# A minibinder for a hydrophobic patch on carbon monoxide dehydrogenase

An isoleucine stands exposed on a short helix of our target, a carbon monoxide dehydrogenase sequence from Chloroflexota that may represent a single domain. It can offer no side-chain hydrogen bond, only a branched, oily surface. Around it lie several leucines, a proline-bearing loop and a few polar groups.

The target reads: MKLSGTHKFKATSAQVFTAILTPAVLQAASGANGVEFVNPNTLRVEITTPLPGLKGPYELFLNIVNRQDPSYLELQLTRQGRGGSINALAKISLADEVGGSLLTYDANADLEGTVAIANNPLGQGLVKNSLNGFFKNLEKEIEKAYV

Our starting minibinder, 94 residues long, reads: NNPSEENAREFREAAEDFPEEVKKVESENQLMLLLLFALAFVRELEGDDPESRRRAEDFRRKALDVLKRRIGDPEEAERMFREVFESVERAFRQ

Computed backbone of the complex, before any changes:
């Protein structure tokens, strides 16, 4: 699966970059049960979903495989368990612009098992919409931090 | 462990869970994701034997009925169901 897109933030690139790597912000924006660093470059994320075959609770790992603060980030997402496996690499660019910042992402994912249904065009569209929802939630959480 | 009985249990659990989860979703995107994964899950459980085909068809019929109740417009529910179902079937044909 390949997934790419952009999202405009009112926040600056530095604010967005920091928020993406802040466990409490990620937890609030994603609805995860918990988010924590298990080492300086790896976040463990515990999730429960209503999705058949994926209900959880289960763990995801976000690995920081490259970073150039505050403009570039490569995150590897890994999941193993009931319902299949996920191995994804997301390349994320952030640039300041008038009125905020622009996030650009390009992700490649290897999906196996039940989760592989996301590989079809409908599945990819629904995942992209959910990611857009995540970005909107992320901006709301950033705004709370600067009140 | 009997694989056929485990398979039957998984169909039952999905059929019991799906109506309750449909009540909780807050957007069309969430509803379509739930339906997509439910139909894919059931399709993976569906074997060539008549019993597993019957369970899968029963689930699909019940799922459509639940969708009609949730959306309130039967024609819109049928279009959403068909779109998701055809997407699942296409994926399994590779």
């Amino acid at each position: 699966m390949k997934l790419s897109g952009t999202h405009k933030f009112k926040a600056t690139s530095a604010q967005v970059f920091t928020a993406i790597l802040t466990p409490a912000v990620l937890q609030a924006a994603s609805g995860a049960n918990g988010v924590e660093f298990v080492n300086p470059n790896t976040l463990r994320v515990e999730i429960t979903t209503p999705l058949p075959g994926l209900k959880g609770p289960y763990e995801l790992f976000l690995n920081i495989v490259n970073r150039q603060d505050p403009s570039y980030l490569e995150l590897q997402l890994t999941r193993q368990g009931r319902g299949g496996s996920i191995n994804a690499l997301a390349k994320i660019s952030l640039a300041d612009e008038v009125g905020g910042s622009l996030l650009t992402y390009d992700a490649n994912a290897d999906l196996e098992g039940t989760v592989a249904i996301a590989n079809n065009p409908l599945g990819q569209g629904l995942v992209k919409n959910s990611l857009n929802g995540f970005f909107k939630n992320l901006e709301k959480e950033i705004e709370k931090a600067y009140v | 462990n009997n694989p056929s009985e485990e398979n039957a249990r998984e169909f039952r659990e999905a059929a019991e869970d799906f109506p309750e989860e449909v009540k909780k979703v807050e957007s069309e995107n969430q509803l379509m994701l739930l339906l997509l994964f439910a139909l894919a899950f059931v399709r993976e459980l569906e074997g060539d034997d008549p019993e597993s085909r019957r369970r899968a068809e029963d689930f699909r019929r019940k799922a459509l009925d639940v969708l009609k109740r949730r959306i309130g417009d039967p024609e819109e529910a049928e279009r959403m169901f068909r779109e998701v179902f055809e997407s699942v079937e296409r994926a399994f044909r590779q």

Every structure and every change in binding here is computed, and none is measured in a laboratory. Each candidate is made by mutating the best binder so far, the parent, and is compared with it.

That isoleucine is the target's I117. The binder lays helix 2 across it, while helix 1 reaches the target's loop from P50 to K55 and helix 4 meets the target's N120 and L122.

## Helix 2 and its flanks

After A40→L and E83→Y, how well is the binder predicted to bind? Probably far less well than before. In the parent, A40 on helix 2 rests against the target's I117, and E83 on helix 4 only grazes the target's L122. The candidate cannot be placed reliably on the target. Leucine may be too large for a space that alanine fills, but the tyrosine could also be responsible.

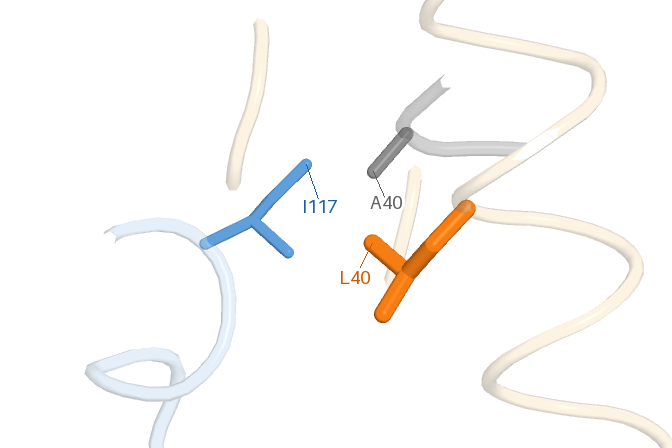
A40→L beside the target's I117, with the old side chain gray, the new one orange and target residues blue. Each close-up shows one of several predicted models, with close polar atoms joined by dashes; a bond that most other predictions lack is treated as absent in the text.

Do F37→M and V88→E affect binding? They seem to: predicted binding weakens greatly. F37 on helix 2 lies among the target's L51, L54, T114, V115 and I117, and V88 on helix 4 just brushes I117. No dependable complex emerges. Trading a broad ring for a flexible chain and bringing a charge near an oily surface are both plausible costs, and we cannot separate them.

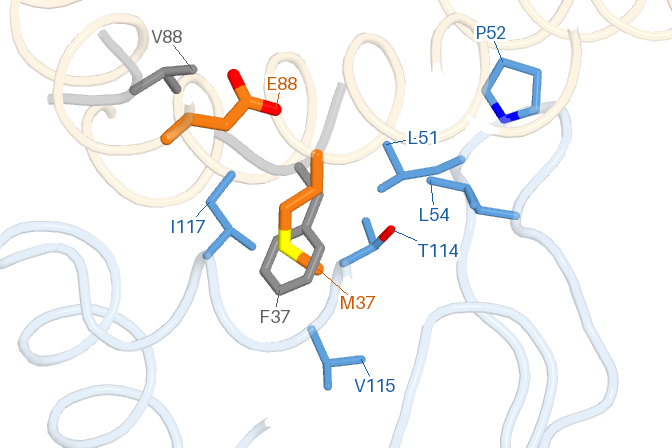
F37→M and V88→E with the target's L51, P52, L54, T114, V115 and I117.

Is weaker binding predicted for D17→Q with N29→E? Yes, it is expected to be much weaker. D17 on helix 1 forms a salt bridge with the target's K55, whereas glutamine simply leans on the target's P52. N29 on helix 2 hydrogen-bonds to the target's N129, S130 and the backbone of L126, whereas glutamate only lies against N129. Both positions lose their polar partners, and either loss could matter.

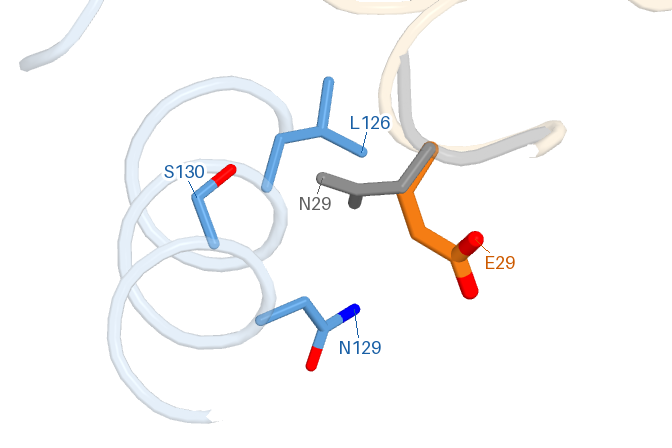
N29→E near the target's L126, N129 and S130.

What is the expected outcome of L36→V with F37→S? Predicted binding is plainly diminished. Valine still touches the target's I117, as leucine does, but serine hardly reaches the target's L51 and L54 and gives up the ring's other contacts. The binder settles differently: A40 leaves I117 and S87 leaves the target's N120 and L122, while A91 finds I117 and E44 pairs with the target's R82. These new contacts apparently cannot repay the lost hydrophobic bulk.

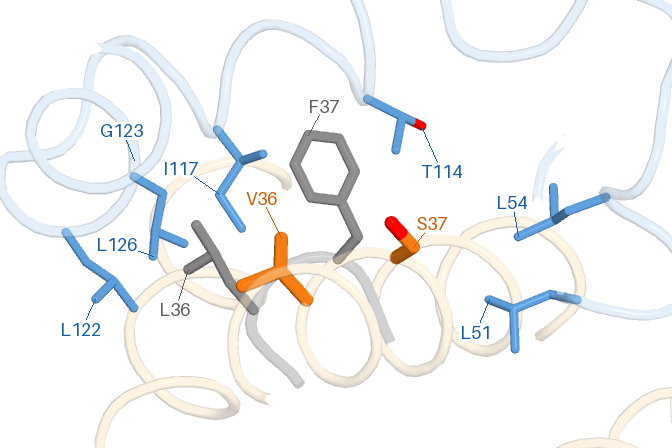
F37→S and L36→V among target residues including L51, L54, T114 and I117.

Would we regret ordering E21→F with S87→Y? Probably, since predicted binding gets far worse. In the parent, E21 on helix 1 touches the target's P50, and S87 on helix 4 hydrogen-bonds to the target's N120 while resting on L122. With rings at both positions, the model finds no convincing placement. Crowding is a reasonable guess, though we cannot say at which position.

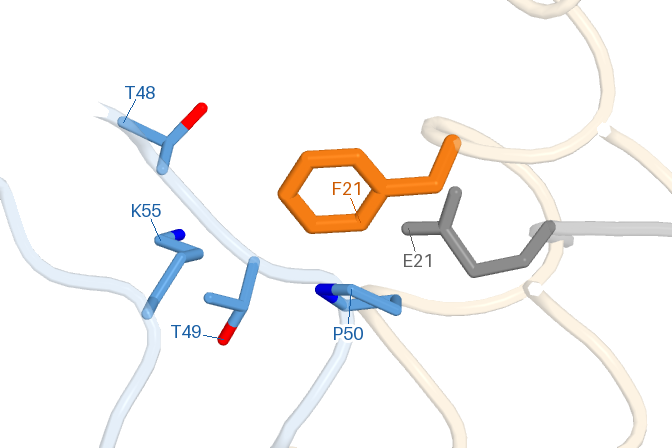
E21→F beside the target's T48, T49, P50 and K55.

## The side chain at position 36

Is L36→R an upgrade on the parent? No, it is predicted to be a large downgrade. The leucine covers the target's I117, and with arginine there the bound arrangement becomes uncertain. This mutation comes alone, so the effect is its own. A long, charged side chain probably suits these largely nonpolar surroundings poorly.

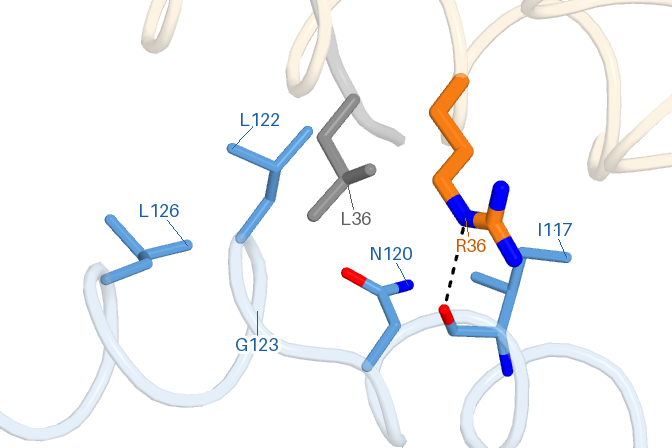
L36→R with the target's I117, N120, L122, G123 and L126.

How well is the binder expected to bind after L36→S and A38→N? Probably far less well. In the parent, L36 meets the target's I117 and its helix 2 neighbor A38 skims the target's P52, but this candidate yields no trustworthy complex. Both mutations put polar groups against nonpolar partners. The serine fits our suspicion that position 36 needs hydrophobic surface, although the asparagine may contribute.

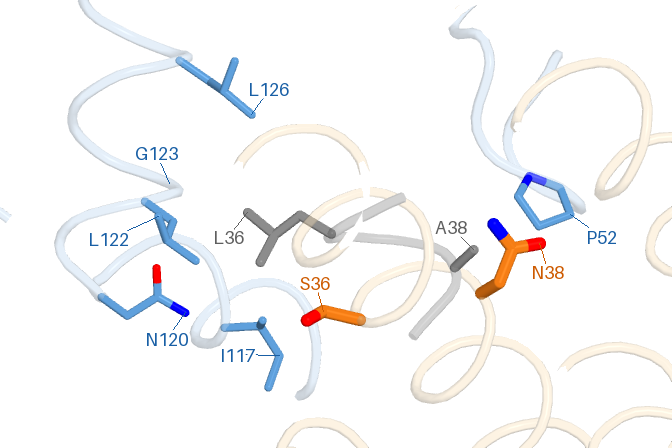
L36→S and A38→N with the target's P52, I117, N120, L122, G123 and L126.

## The amino terminus and helix 4

Does P3→S affect binding? It doesn't appear to, as the prediction is about level. Position 3 lies at the start of helix 1, where neither proline nor serine keeps hold of the target. The starting design remains the parent.

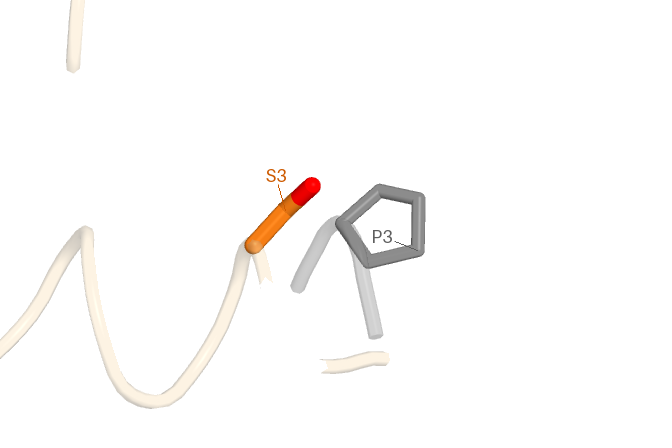
P3→S, with no target residue close enough to be drawn.

Is weaker binding predicted for N1→S with R90→E? No, plainly better binding is expected. Neither the amino-terminal residue nor position 90 on helix 4 has a lasting contact with the target, before or after. The binder's S87 now hydrogen-bonds to the target's N120 through its backbone instead of its side chain, but that hardly explains the gain. Both mutations are carried into the new parent.

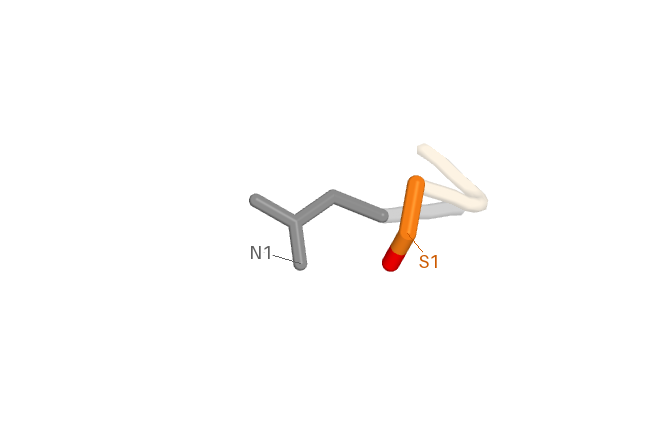
N1→S, with no target residue near enough to appear.

## Along helix 2 and at the start of helix 1

What should we expect from A40→P with E44→R? A plain loss of predicted binding. Proline scarcely touches the target's I117, where alanine sits snugly, and arginine keeps glutamate's hydrogen bond to the target's T114 but loses the accompanying packing. The binder moves: D17 loses its salt bridge to the target's K55, and F37 leaves the target's L51 and L54, which F18, L34 and F41 take up. Proline may distort the helix, though the charge reversal remains a suspect.

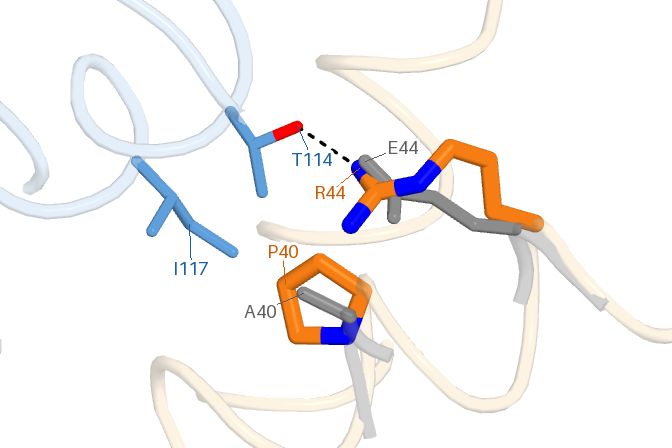
E44→R and A40→P near the target's T114 and I117, with the old binder laid onto the new pose.

Would we regret ordering P3→S on this parent? Not really, for predicted binding is essentially unchanged. Position 3 again stays clear of the target. The binder's E44 loses some packing against the target's T114, at no evident cost, and the serine is not kept.

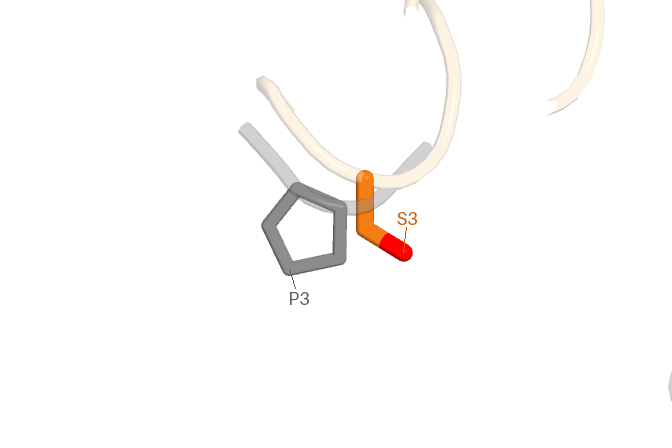
P3→S, with no target residue within drawing range.

Is N29→E on its own an upgrade? No, the prediction is a severe downgrade. The asparagine's hydrogen bonds to the target's L126 backbone, N129 and S130 give way to a complex that cannot be modelled with assurance. An amide both donates and accepts hydrogen bonds, while the longer, charged glutamate only accepts, which probably spoils the match. This mutation could by itself account for the earlier result with D17→Q.

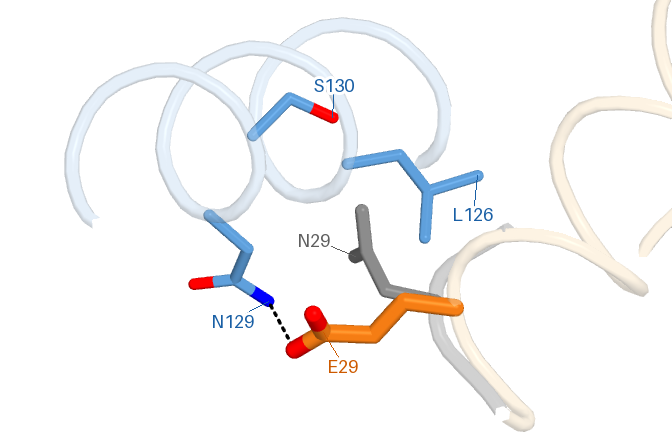
N29→E beside the target's L126, N129 and S130.

After L36→V alone, how well is the binder predicted to bind? Probably less well, by a clear margin. Valine still reaches the target's I117, and S87 recovers its side-chain hydrogen bond to the target's N120, but F37 loses touch with the target's V115. Being hydrophobic is apparently not enough here. Valine is shorter than leucine and less comfortable in a helix, and either difference could loosen the fit.

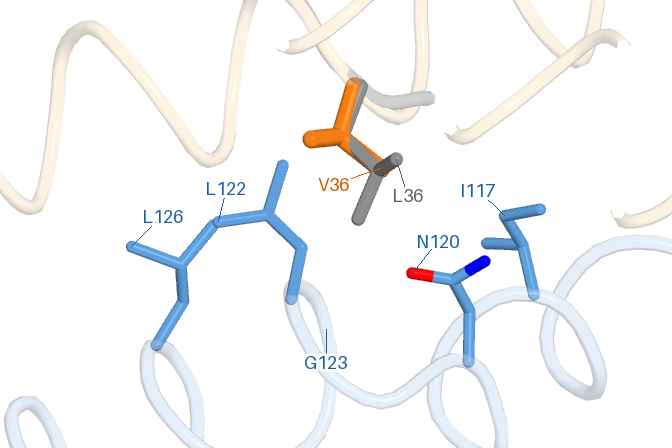
L36→V with the target's I117, N120, L122, G123 and L126.

Do P3→S and F41→Y together affect binding? They seem to: predicted binding clearly improves. Position 3 remains out of contact. On helix 2, tyrosine keeps phenylalanine's contacts with the target's P52 and G53 and adds L54, and A14 also reaches P52. Meanwhile F37 lets go of the target's L54, M32 of L122, and E44 of its packing against T114.

Because P3→S alone makes no appreciable difference on the same parent, the tyrosine is the likely cause. A ring with a polar tip may suit a loop that offers both oily side chains and backbone groups, although no new hydrogen bond is seen. Both mutations pass to the new parent.

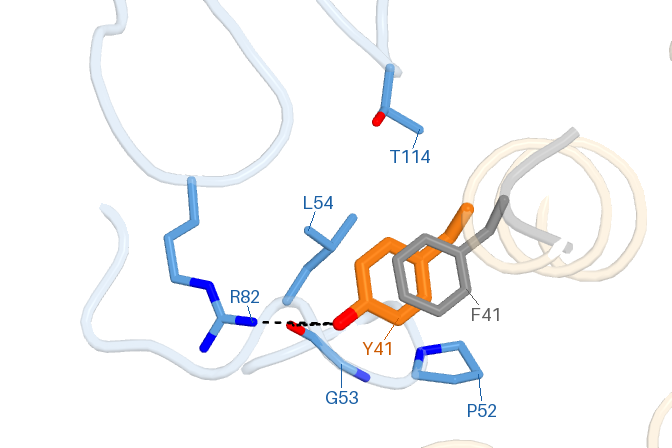
F41→Y with the target's P52, G53, L54, R82 and T114.

Is weaker binding predicted for L36→F? Yes, it is expected to be plainly weaker. The ring spreads beyond the target's I117 to N120, L122, G123 and L126, and the binder's A91 also gains contact with I117. More contact need not mean a better fit. Taking arginine, serine, valine and phenylalanine together, we can infer that this position wants leucine's size and shape as well as its oiliness.

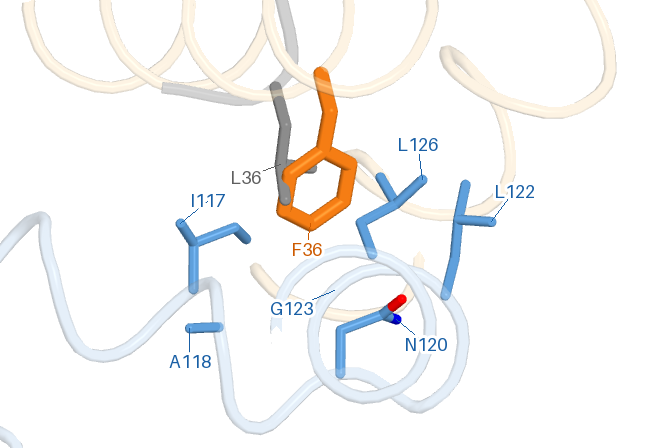
L36→F among the target's I117, A118, N120, L122, G123 and L126.

## Helix 4 and the edges of the site

What is the expected outcome of V84→M? Predicted binding is about the same. On helix 4, methionine rests against the target's L122 just as valine does. Across the interface, F18 and L34 gain contacts with the target's proline-bearing loop while F37, A38 and Y41 lose some. Position 84 seems to accept either nonpolar side chain, and the parent keeps its valine.

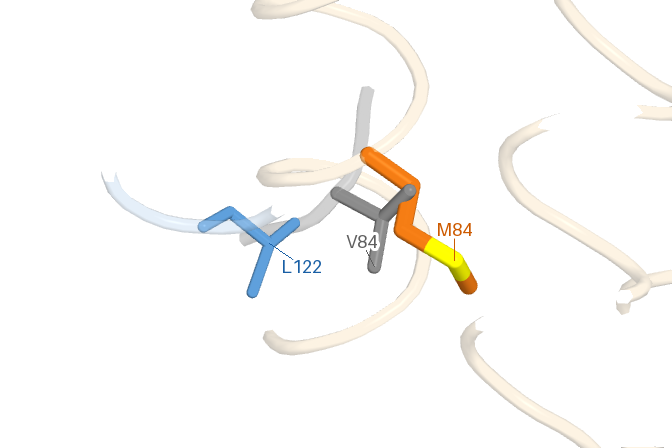
V84→M beside the target's L122.

Would we regret ordering N29→E with Y41→A? Probably, because predicted binding falls steeply. Glutamate again forfeits the asparagine's hydrogen bonds and only touches the target's N129. Alanine retains the target's P52 but cannot reach G53 or L54, and a restored contact between M32 and the target's L122 offers little relief. Since N29→E is so costly alone, we cannot tell how much the missing ring matters.

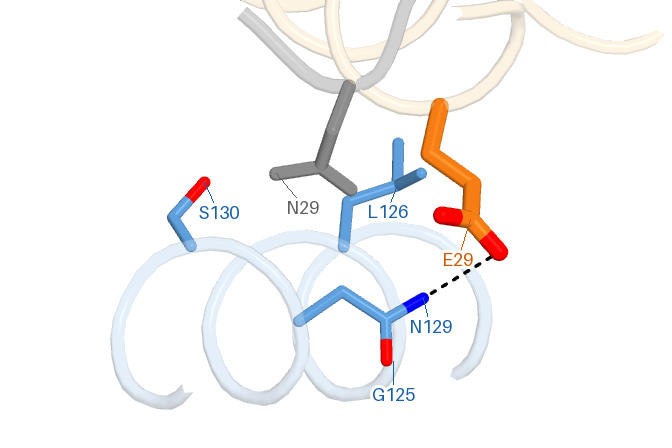
N29→E with the target's G125, L126, N129 and S130.

Is E76→K an upgrade on the parent? Yes, it is predicted to be a clear one. Neither glutamate nor lysine at this helix 4 position makes a persistent contact with the target. Elsewhere, D17 gains contact with the target's G53 and Y41 loses the target's P52. The charge reversal may act indirectly, but the contacts do not explain the improvement. The lysine is kept.

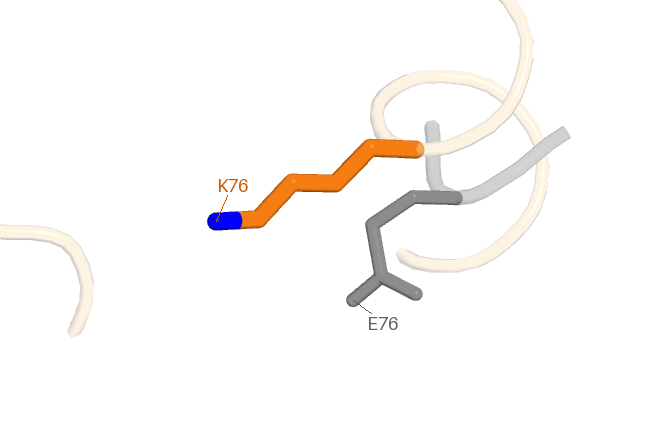
E76→K, with no target residue close enough to be shown.

## What the target asks of a binder

The best design is this last candidate, which carries N1→S, P3→S, F41→Y, E76→K and R90→E and is predicted to bind far better than the starting design, with a confidently modelled interface.

Its sequence is: SNSSEENAREFREAAEDFPEEVKKVESENQLMLLLLFALAYVRELEGDDPESRRRAEDFRRKALDVLKRRIGDPEKAERMFREVFESVEEAFRQ

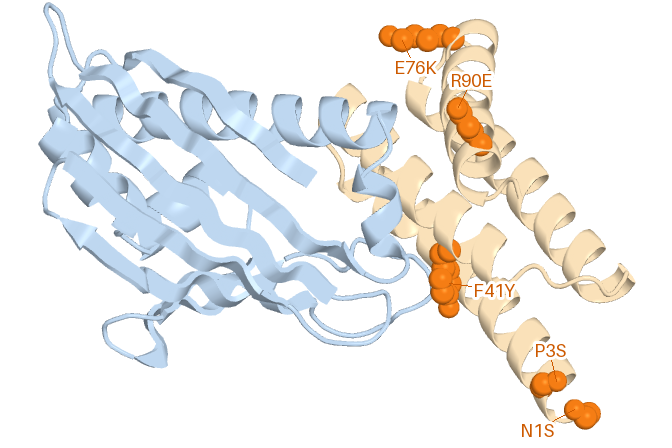
The whole final complex, with the target pale blue, the binder pale orange and the side chains that differ from the start as orange spheres.

The predictions favor a closely fitted hydrophobic face on helix 2. The binder's L36, F37 and A40 surround the target's I117, and F37 also reaches the target's P50, L51, V115 and A118. Leucine is preferred to every alternative tried at 36. A ring at 37 and a small residue at 40 look prudent, although those positions are only tested in paired mutations. Beside them, M32 and L33 cover the target's L126.

Polar groups border this face. The best-supported is the binder's N29, whose amide hydrogen-bonds to the target's N129, S130 and L126 backbone. E44 bonds to the target's T114 and S87 to its N120, while V84, for which methionine also serves, joins E83 and S87 against the target's L122.

At the target's loop, the binder's D17, F18, L34 and A38 gather around P52, and D17 bonds to the backbone of G53. Tyrosine appears preferable to phenylalanine at 41, though it is not among the final model's main contacts. Surface changes away from the interface can also help, for reasons the contacts leave open.

Above all, the predictions favor keeping the core as it is: avoid glutamate at 29 and a charged, smaller or bulkier replacement for L36, and be wary of polar residues or proline on the face that covers the target's I117.